The site on the enterobacterial toxin YkfI posed a problem of nonpolar fit. It consisted of helical surface rich in leucine, isoleucine and alanine, together with a phenylalanine and nearby loops, including the methionine-bearing N-terminus. Such a surface offers few side chains for hydrogen bonding, so a binder has to cover it closely without crowding it or burying unpaired polar groups.

Target sequence, possibly one domain of the protein: MMQTQQFWQATASALLARHFGLTLNDTDLCDEACVDALQKAGIKPFEAINDLVDKYHLTHLDGAAYRPRSPYLTAADELIAGLEAGATLGFIGHP

Starting design, a nanobody: QVQLQESGGGTVQPGGSLKLSCSAAPEISFIINAAGWFRQAPGQEREFVAGIDFGDGSTYYADSVKGRFTISRDNAMNAVYLQMNSVKAEDTAVYYCAALIRYSRGGEEIVKAYWGQGTQVTVSS

This is the structural model for those sequences.
Amino acid sequence: MMQTQQFWQATASALLARHFGLTLNDTDLCDEACVDALQKAGIKPFEAINDLVDKYHLTHLDGAAYRPRSPYLTAADELIAGLEAGATLGFIGHP
Amino acid sequence: QVQLQESGGGTVQPGGSLKLSCSAAPEISFIINAAGWFRQAPGQEREFVAGIDFGDGSTYYADSVKGRFTISRDNAMNAVYLQMNSVKAEDTAVYYCAALIRYSRGGEEIVKAYWGQGTQVTVSS
Repeated sequence: MMQTQQFWQATASALLARHFGLTLNDTDLCDEACVDALQKAGIKPFEAINDLVDKYHLTHLDGAAYRPRSPYLTAADELIAGLEAGATLGFIGHP
Repeated sequence: QVQLQESGGGTVQPGGSLKLSCSAAPEISFIINAAGWFRQAPGQEREFVAGIDFGDGSTYYADSVKGRFTISRDNAMNAVYLQMNSVKAEDTAVYYCAALIRYSRGGEEIVKAYWGQGTQVTVSS
């Protein structure tokens, strides 16, 4: 559904920005047809981004040269990003 | 709109226990997709504490609370809980609940996050 796809992309956008400093437009995930195919395949935002990590050898922002961090996202990262993306859509009061 | 209300905050001694509750006042029919607890101590950024995915029941914890805190839910009450055991001074913070809520409006499916106003937890010796 359009709202569900919009939320998928908003979550992916939050994950890309927070962990890699990227935008949707830096990836194929800006393409609604690409996202629709991923959703129909049951692929979650963090899983799709982990494929990008492998494809482009992405480095996590928090894991700079002195303390490497795994570049892979987890389901917990996505849960946090989803709660943040909902706030970005302007329907939430911030603490 | 949906409003989240935290309760159960207060003062507790180190090593003690406290249970936080978060409930939603029903204005419309809705489904909780996910919920979590966050906390913020003075002068610090808000941090994730615990989360639960309502789809598969998976739970997630920050390393600092793993093994001490438990997140749970009550679907009949539309409530989420945080059981805090073996509390430490560093657990002192305002605790916020958040929920990712799905509902239908005008034939559209809406997914939206709601946050509570927070409840103070103070661990004092």

All structures and binding effects described here were computed, and none was measured. Residues were numbered sequentially along each chain, without an antibody numbering scheme.

In the starting model, binder Ala34 (CDR1) and Tyr60 (CDR2) met target Leu79, and Tyr60 also covered Ala75 and Ala76. Framework Phe38 and Phe48 lay against target Leu83 and Ile80, respectively, while CDR3 reached target Gln3, Phe7, Leu83, Gly86 and Phe91. Each round applied an edit to the best design so far, termed the reference, and was judged against it.

## Round 1: E108D

Edited by E108D, the binder was predicted to bind the target about as strongly as before. Glu108, in CDR3, had rested against target Gln3, whereas aspartate, with the same charge and one less methylene, only grazed it. That contact therefore appeared to contribute little. The starting design remained the reference.

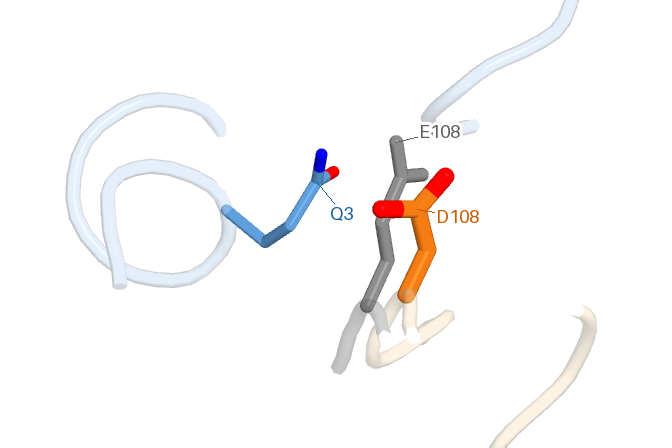
E108D beside target Gln3, with the old side chain in gray, the new one in orange and target residues in blue. Throughout, dashed lines are the polar contacts of just the one model drawn; only those that persist from model to model count as bonds in the text.

## Round 2: A113Y

As a result of A113Y, predicted affinity was lost, and the edit was dropped. Ala113, in CDR3, had sat against target Leu83 and Gly86. In a shifted pose, tyrosine touched target Met2, Phe7 and Gly86, hydrogen-bonded to the Gly82 backbone and made a main-chain hydrogen bond with Ile92, but it left Leu83. The new interactions probably did not repay the rearrangement needed to house a large ring.

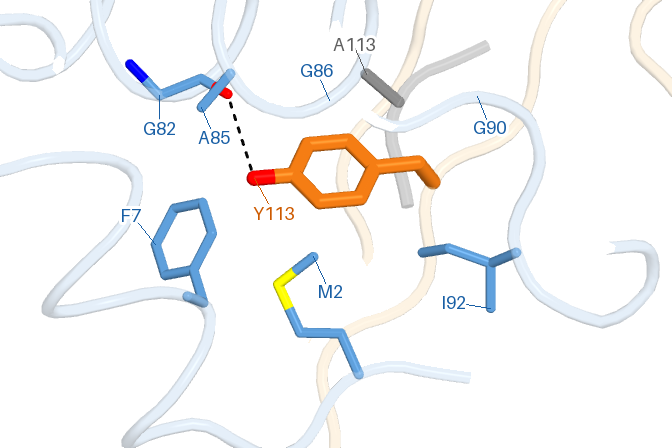
A113Y among target Met2, Phe7, Gly82, Gly86 and Ile92.

## Round 3: A34Y

Our calculations indicated that A34Y disfavored complex formation. The methyl group of Ala34, in CDR1, had lain against target Leu79, and the tyrosine variant could not be docked with confidence. A phenol ring may have been too large for that space, although no reliable model was available to show a clash. Alanine was retained.

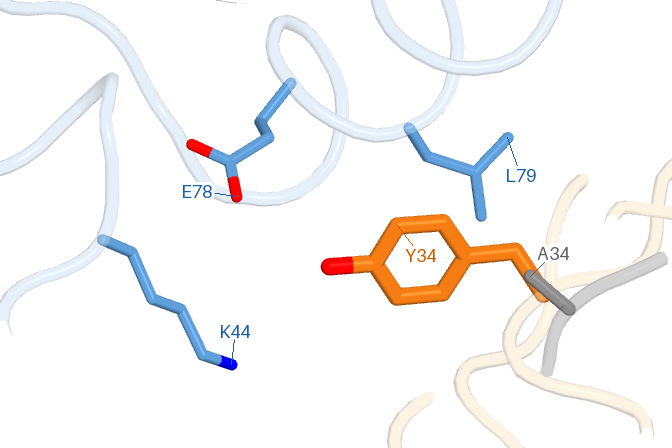
A34Y near target Lys44, Glu78 and Leu79.

## Round 4: Y60W

With Y60W, the binder was expected to bind less strongly, so the reference stood. Tyr60, in CDR2, had spanned target Ala75, Ala76 and Leu79, a low, nonpolar patch well suited to a flat ring. Tryptophan left the binding mode uncertain. Aromatic character alone thus seemed insufficient, perhaps because the broader indole fitted the patch poorly.

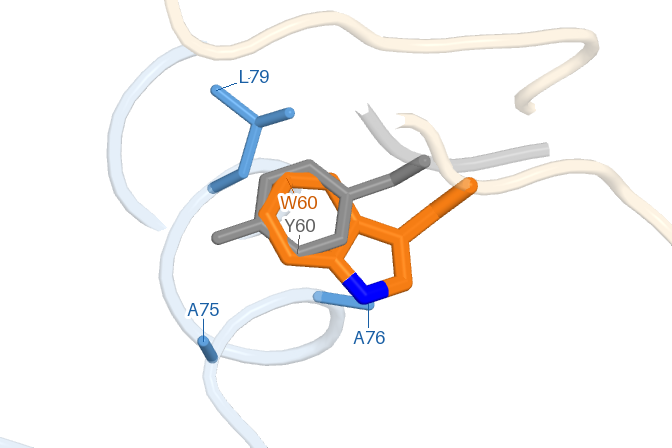
Y60W with target Ala75, Ala76 and Leu79.

## Round 5: K112S

Following K112S, computed affinity was essentially neither gained nor lost. Lys112, in CDR3, had leaned on target Phe91, while serine met Met1 in an altered pose. Binder Tyr103 also reached Met1, and binder Leu100 picked up target Gly82 and Leu83. Either these changes offset one another or none mattered much. The edit was not carried forward.

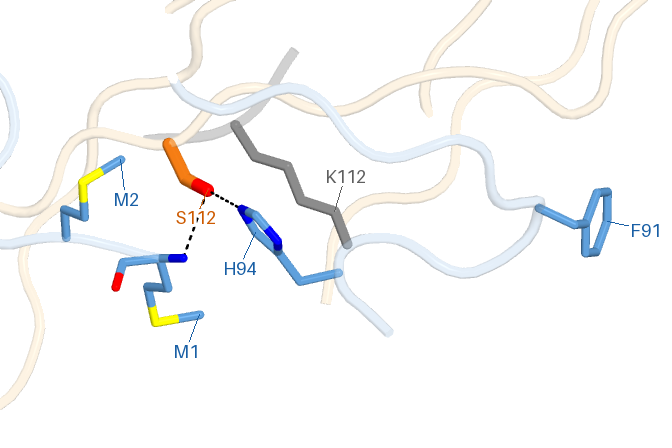
K112S with target Met1, Met2, Phe91 and His94.

## Round 6: D53F

The calculations indicated that D53F worked against complex formation. Asp53, in CDR2, had only brushed target Leu79. Phenylalanine might in principle pair well with a leucine, but this variant gave no dependable model of the complex. The position may have needed a smaller or more polar side chain, and aspartate was kept.

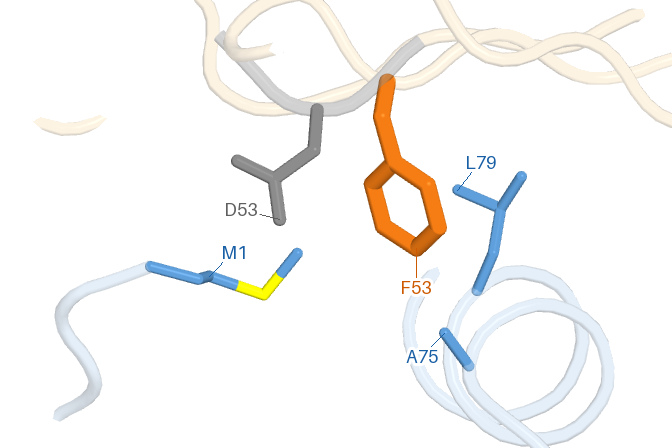
D53F near target Met1, Ala75 and Leu79.

## Round 7: G51N

When edited by G51N, the binder was predicted to bind far less strongly. Gly51, in CDR2, had been in marginal contact with target Leu79, and the asparagine variant had no reliable placement on the target. Glycine probably left room for the target helix to approach, whereas an amide would add bulk and polarity beside a nonpolar surface. The edit was discarded.

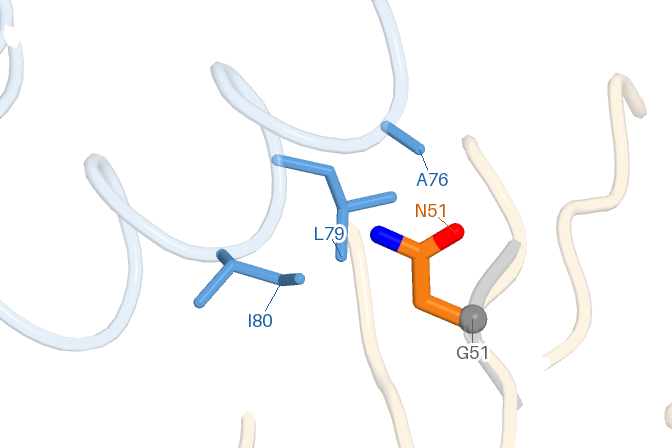
G51N laid onto the reference pose, with target Ala76, Leu79 and Ile80.

## Round 8: A113V

As a result of A113V, modelled affinity was little changed, and the reference stayed in place. Valine at this CDR3 position contacted target Leu83 and Gly86, just as alanine had. In contrast to tyrosine, a compact nonpolar side chain apparently fitted the existing space, although its added carbons brought no evident benefit.

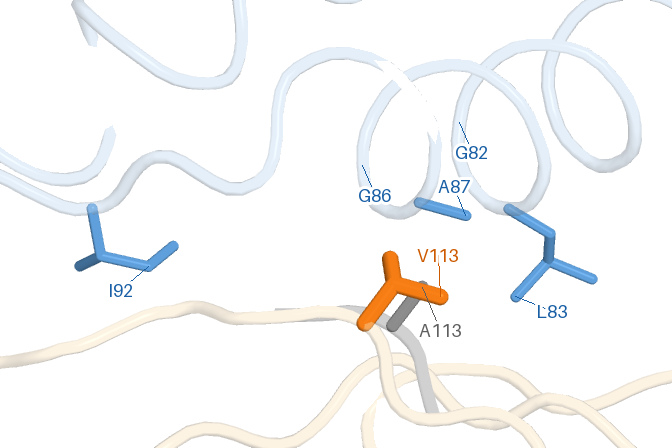
A113V with target Gly82, Leu83, Gly86, Ala87 and Ile92.

## Round 9: A113M

Our calculations indicated that A113M strongly disfavored complex formation, and alanine was again kept. The contacts of Ala113 with target Leu83 and Gly86 gave way to an unresolved binding mode. Together with the tyrosine and valine variants, this suggested a pocket that accepted only short side chains. Size alone did not explain why methionine fared worse than the larger tyrosine.

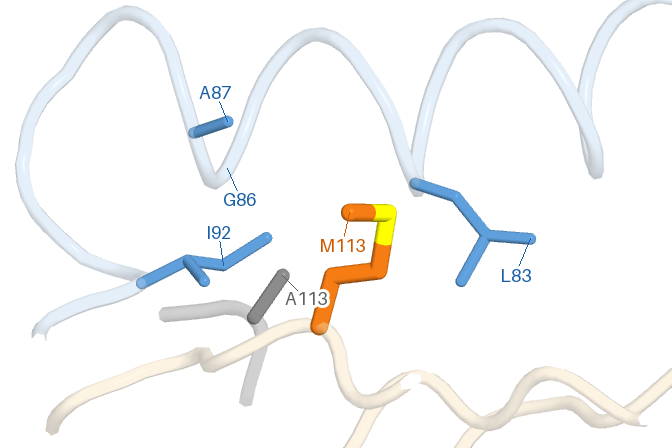
A113M near target Leu83, Gly86, Ala87 and Ile92.

## Round 10: E108N

Carrying E108N, the binder was expected to bind about as strongly as the reference, which was retained. Asparagine lost the contact that Glu108 had made with target Gln3 and found no consistent partner. As aspartate had also been neutral, neither the length nor the charge of this CDR3 side chain seemed important.

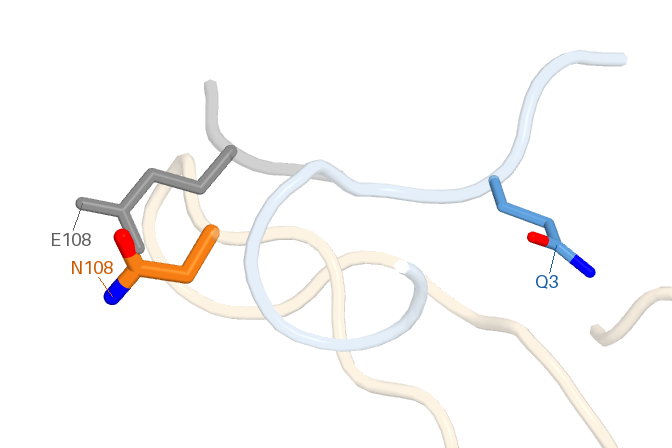
E108N near target Gln3.

## Round 11: D53N

Through D53N, predicted affinity was neither appreciably gained nor lost. Asparagine, like aspartate, only skimmed target Leu79 from CDR2, and binder Leu100 again added contacts with target Gly82 and Leu83. The negative charge therefore seemed dispensable when size and polarity were preserved, as they had not been with phenylalanine. The edit was not adopted.

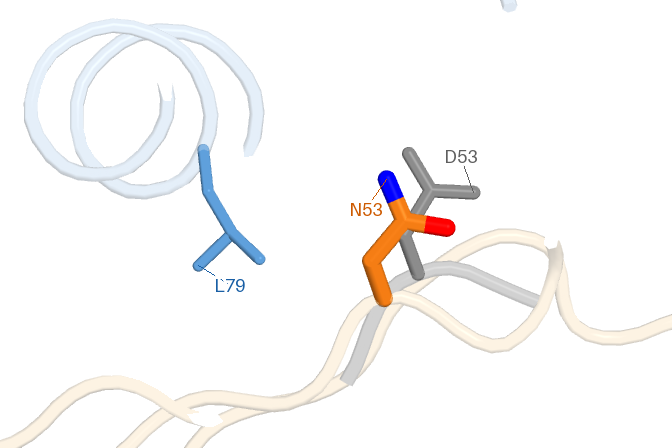
D53N beside target Leu79.

## Round 12: G51R

The calculations indicated that G51R heavily disfavored complex formation. Where Gly51 had lightly touched target Leu79, arginine introduced a long, charged side chain, and no credible arrangement of the complex emerged. Two very different replacements had now fared poorly, which suggested that this CDR2 position had little room for a side chain. Glycine stayed.

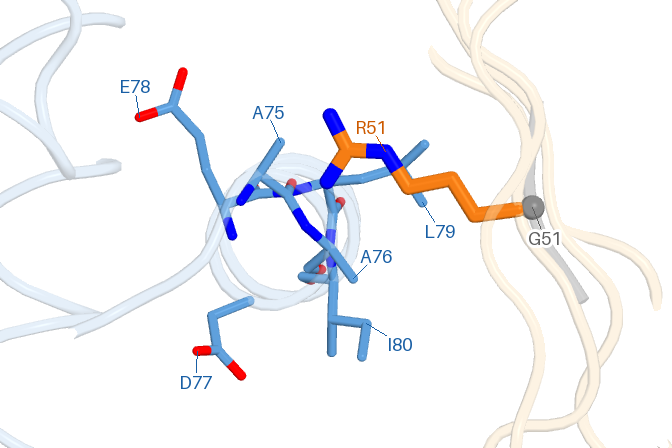
G51R laid onto the reference pose, with target residues Ala75 through Ile80.

## Round 13: K112Y

Edited by K112Y, the binder was predicted to bind about as strongly as before. Tyrosine took over the contact of Lys112 with target Phe91, and binder Leu100 once more reached target Gly82 and Leu83. Pairing two aromatic rings offered no apparent advantage. With lysine, serine and tyrosine performing alike, this CDR3 position appeared permissive, and the reference was unchanged.

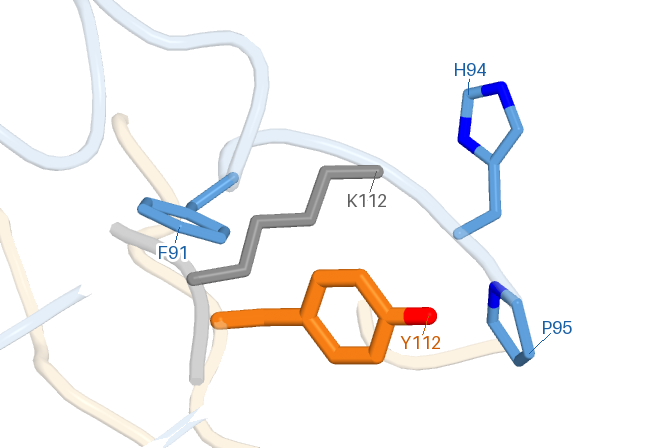
K112Y with target Phe91, His94 and Pro95.

## Round 14: V111D

As a result of V111D, computed affinity stayed about level, and valine was retained. Aspartate at this CDR3 position still lay against target Phe7, while the binder repositioned and its Leu100 gained target Leu83. A carboxylate is usually a poor partner for a phenyl ring, and the contacts did not explain the tolerance. Partial exposure to solvent was one possibility.

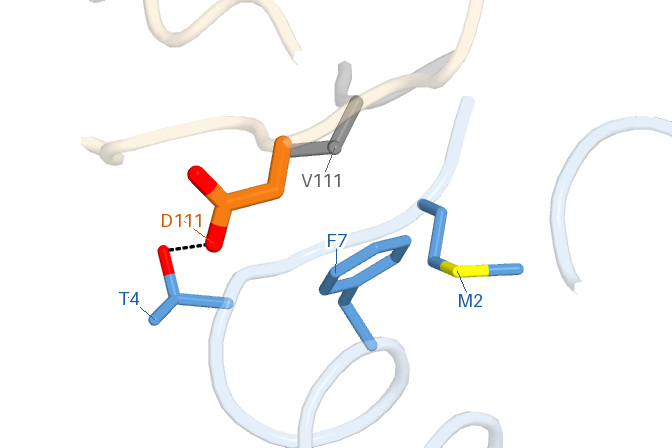
V111D with target Met2, Thr4 and Phe7.

## Round 15: Y60L

Our calculations indicated that Y60L greatly disfavored complex formation, and it was set aside. Leucine removed the CDR2 ring that had covered target Ala75, Ala76 and Leu79, and the complex could no longer be modelled reliably. Since the larger tryptophan had also been unfavorable, the position seemed to depend on the particular shape of tyrosine, and possibly its hydroxyl, more than on hydrophobicity.

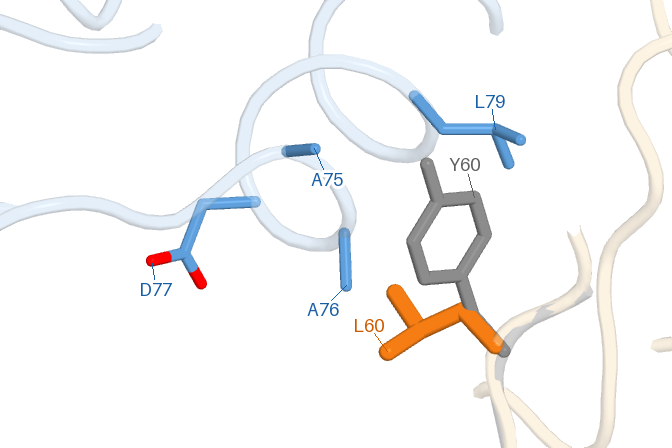
Y60L laid onto the reference pose, with target Ala75, Ala76, Asp77 and Leu79.

## Round 16: L100I

With L100I, the binder was predicted to bind more strongly, and this variant became the reference. Leu100, in CDR3, had contacted target Phe7. Isoleucine kept that contact and added Gly82 and Leu83 as the pose adjusted, although binder Ala113 drew away from target Gly86. Leucine had reached the same residues in several neutral variants, so the added contacts were not a full explanation. The β-branched isomer may have filled the space more snugly or steadied the loop.

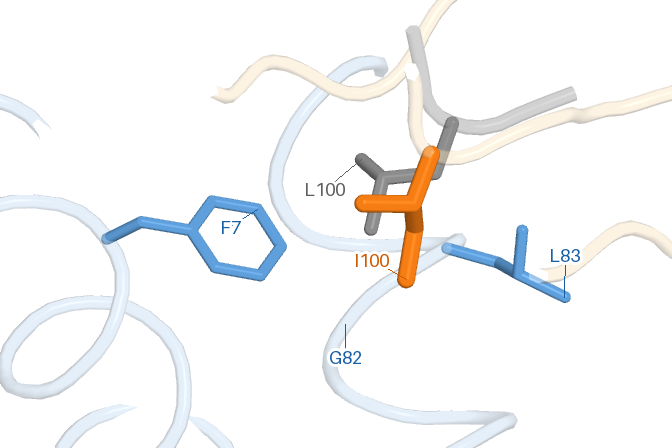
L100I with target Phe7, Gly82 and Leu83.

## Round 17: E109L

As a result of E109L, predicted affinity was gained, and the new reference carried both L100I and E109L. Glu109, in CDR3, had made only glancing contact with target Gln3 and Thr4, whereas leucine settled against Met2 and Thr4. In the accompanying change of pose, binder Asn33 met target Met1 and hydrogen-bonded to the Met2 backbone, and binder Arg102 also contacted Met2. Replacing a carboxylate with a nonpolar group probably gave the methionine a better partner and helped draw the target's N-terminus into the interface.

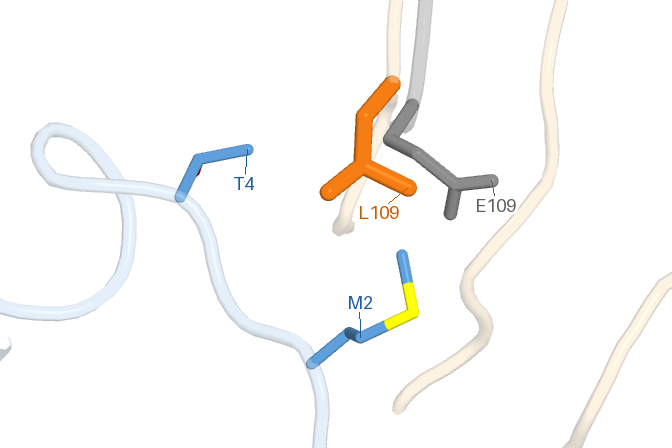
E109L with target Met2 and Thr4.

## Round 18: G36F

The calculations indicated that G36F strongly disfavored complex formation, so the reference was kept. Gly36, in CDR1, had just grazed target Leu83. Phenylalanine engaged target Leu79, Ile80 and Leu83, and binder Asp53 closed on Leu79. However, the binder moved, its Phe38 lost target Ile80 and Glu84, and its Asn33 lost the hydrogen bond to the Met2 backbone. The ring apparently acted as a wedge, making local contacts at the expense of the wider fit.

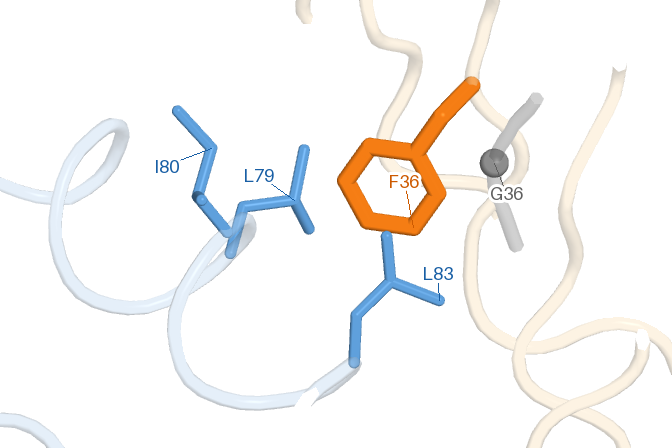
G36F with target Leu79, Ile80 and Leu83.

## Round 19: D53V

When edited by D53V, the binder was expected to bind far less strongly, and aspartate was retained. Asp53, in CDR2, had lightly touched target Met1 and Leu79, while valine held no persistent contact. Binder Ala34 also lost target Leu79, and the salt bridge between binder Arg46 and target Glu84 disappeared. With asparagine tolerated and phenylalanine unfavorable on the earlier reference, a small polar residue seemed to be preferred, perhaps because it supported the conformation of CDR2.

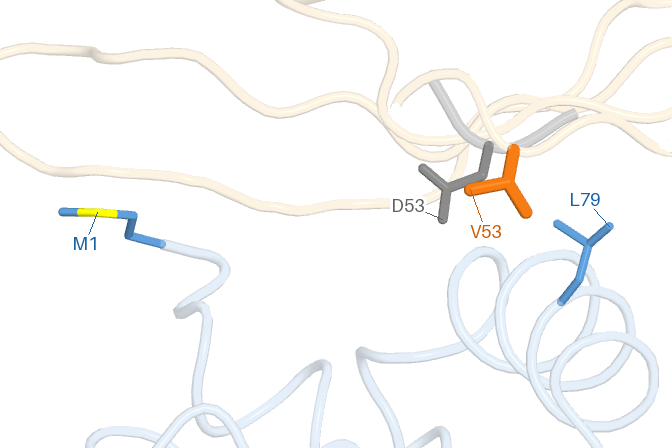
D53V near target Met1 and Leu79.

## The final design and the requirements of the site

The best design was the reference established in round 17, which differed from the start by L100I and E109L. Its predicted binding was far better than that of the starting design, and its interface was modelled with confidence.

Final sequence: QVQLQESGGGTVQPGGSLKLSCSAAPEISFIINAAGWFRQAPGQEREFVAGIDFGDGSTYYADSVKGRFTISRDNAMNAVYLQMNSVKAEDTAVYYCAAIIRYSRGGELIVKAYWGQGTQVTVSS

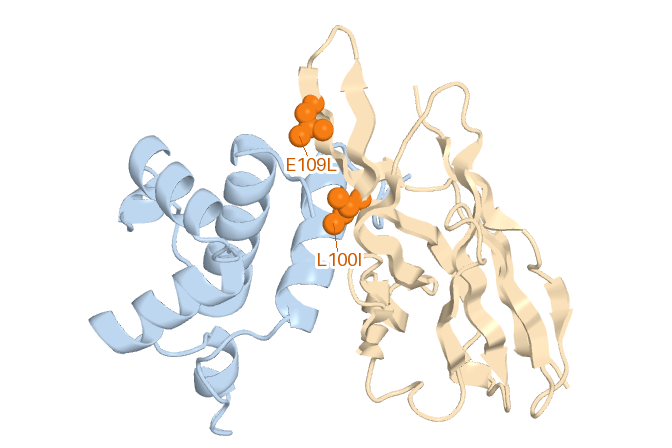
The final complex, with the target in pale blue, the binder in pale orange and the side chains that differ from the start as orange spheres.

The predictions favored close, largely nonpolar coverage of the target helix from Ala75 to Ala87. Binder Tyr60 covered target Ala75, Ala76 and Leu79, with Ala34 also on Leu79, while Phe38 and Phe48 met Ile80. Target Leu83 was enclosed by binder Phe38, Ala98, Ile100, Ala113 and Trp115. Polar support came from the salt bridge of binder Arg46 to target Glu84 and a hydrogen bond from Trp115 to the Leu83 backbone. Apart from positions 34, 60, 100 and 113, these binder residues were not varied, so their roles rested on the model alone.

Toward the target's N-terminus, the predictions favored isoleucine at binder position 100, bridging Phe7 and the helix, and leucine at 109, against Met2 and Thr4, with Asn33 bonding to the Met2 backbone. Positions 108, 111 and 112 tolerated the replacements tried but gained nothing from them.

Elsewhere, the predictions favored tyrosine at binder position 60, glycine at 36 and 51, alanine at 34, alanine or valine at 113, and aspartate or asparagine at 53. The changes to avoid were added bulk at the small residues facing target Leu79 and Leu83, a nonpolar residue at 53, and exchange of Tyr60 for a larger ring or an aliphatic side chain.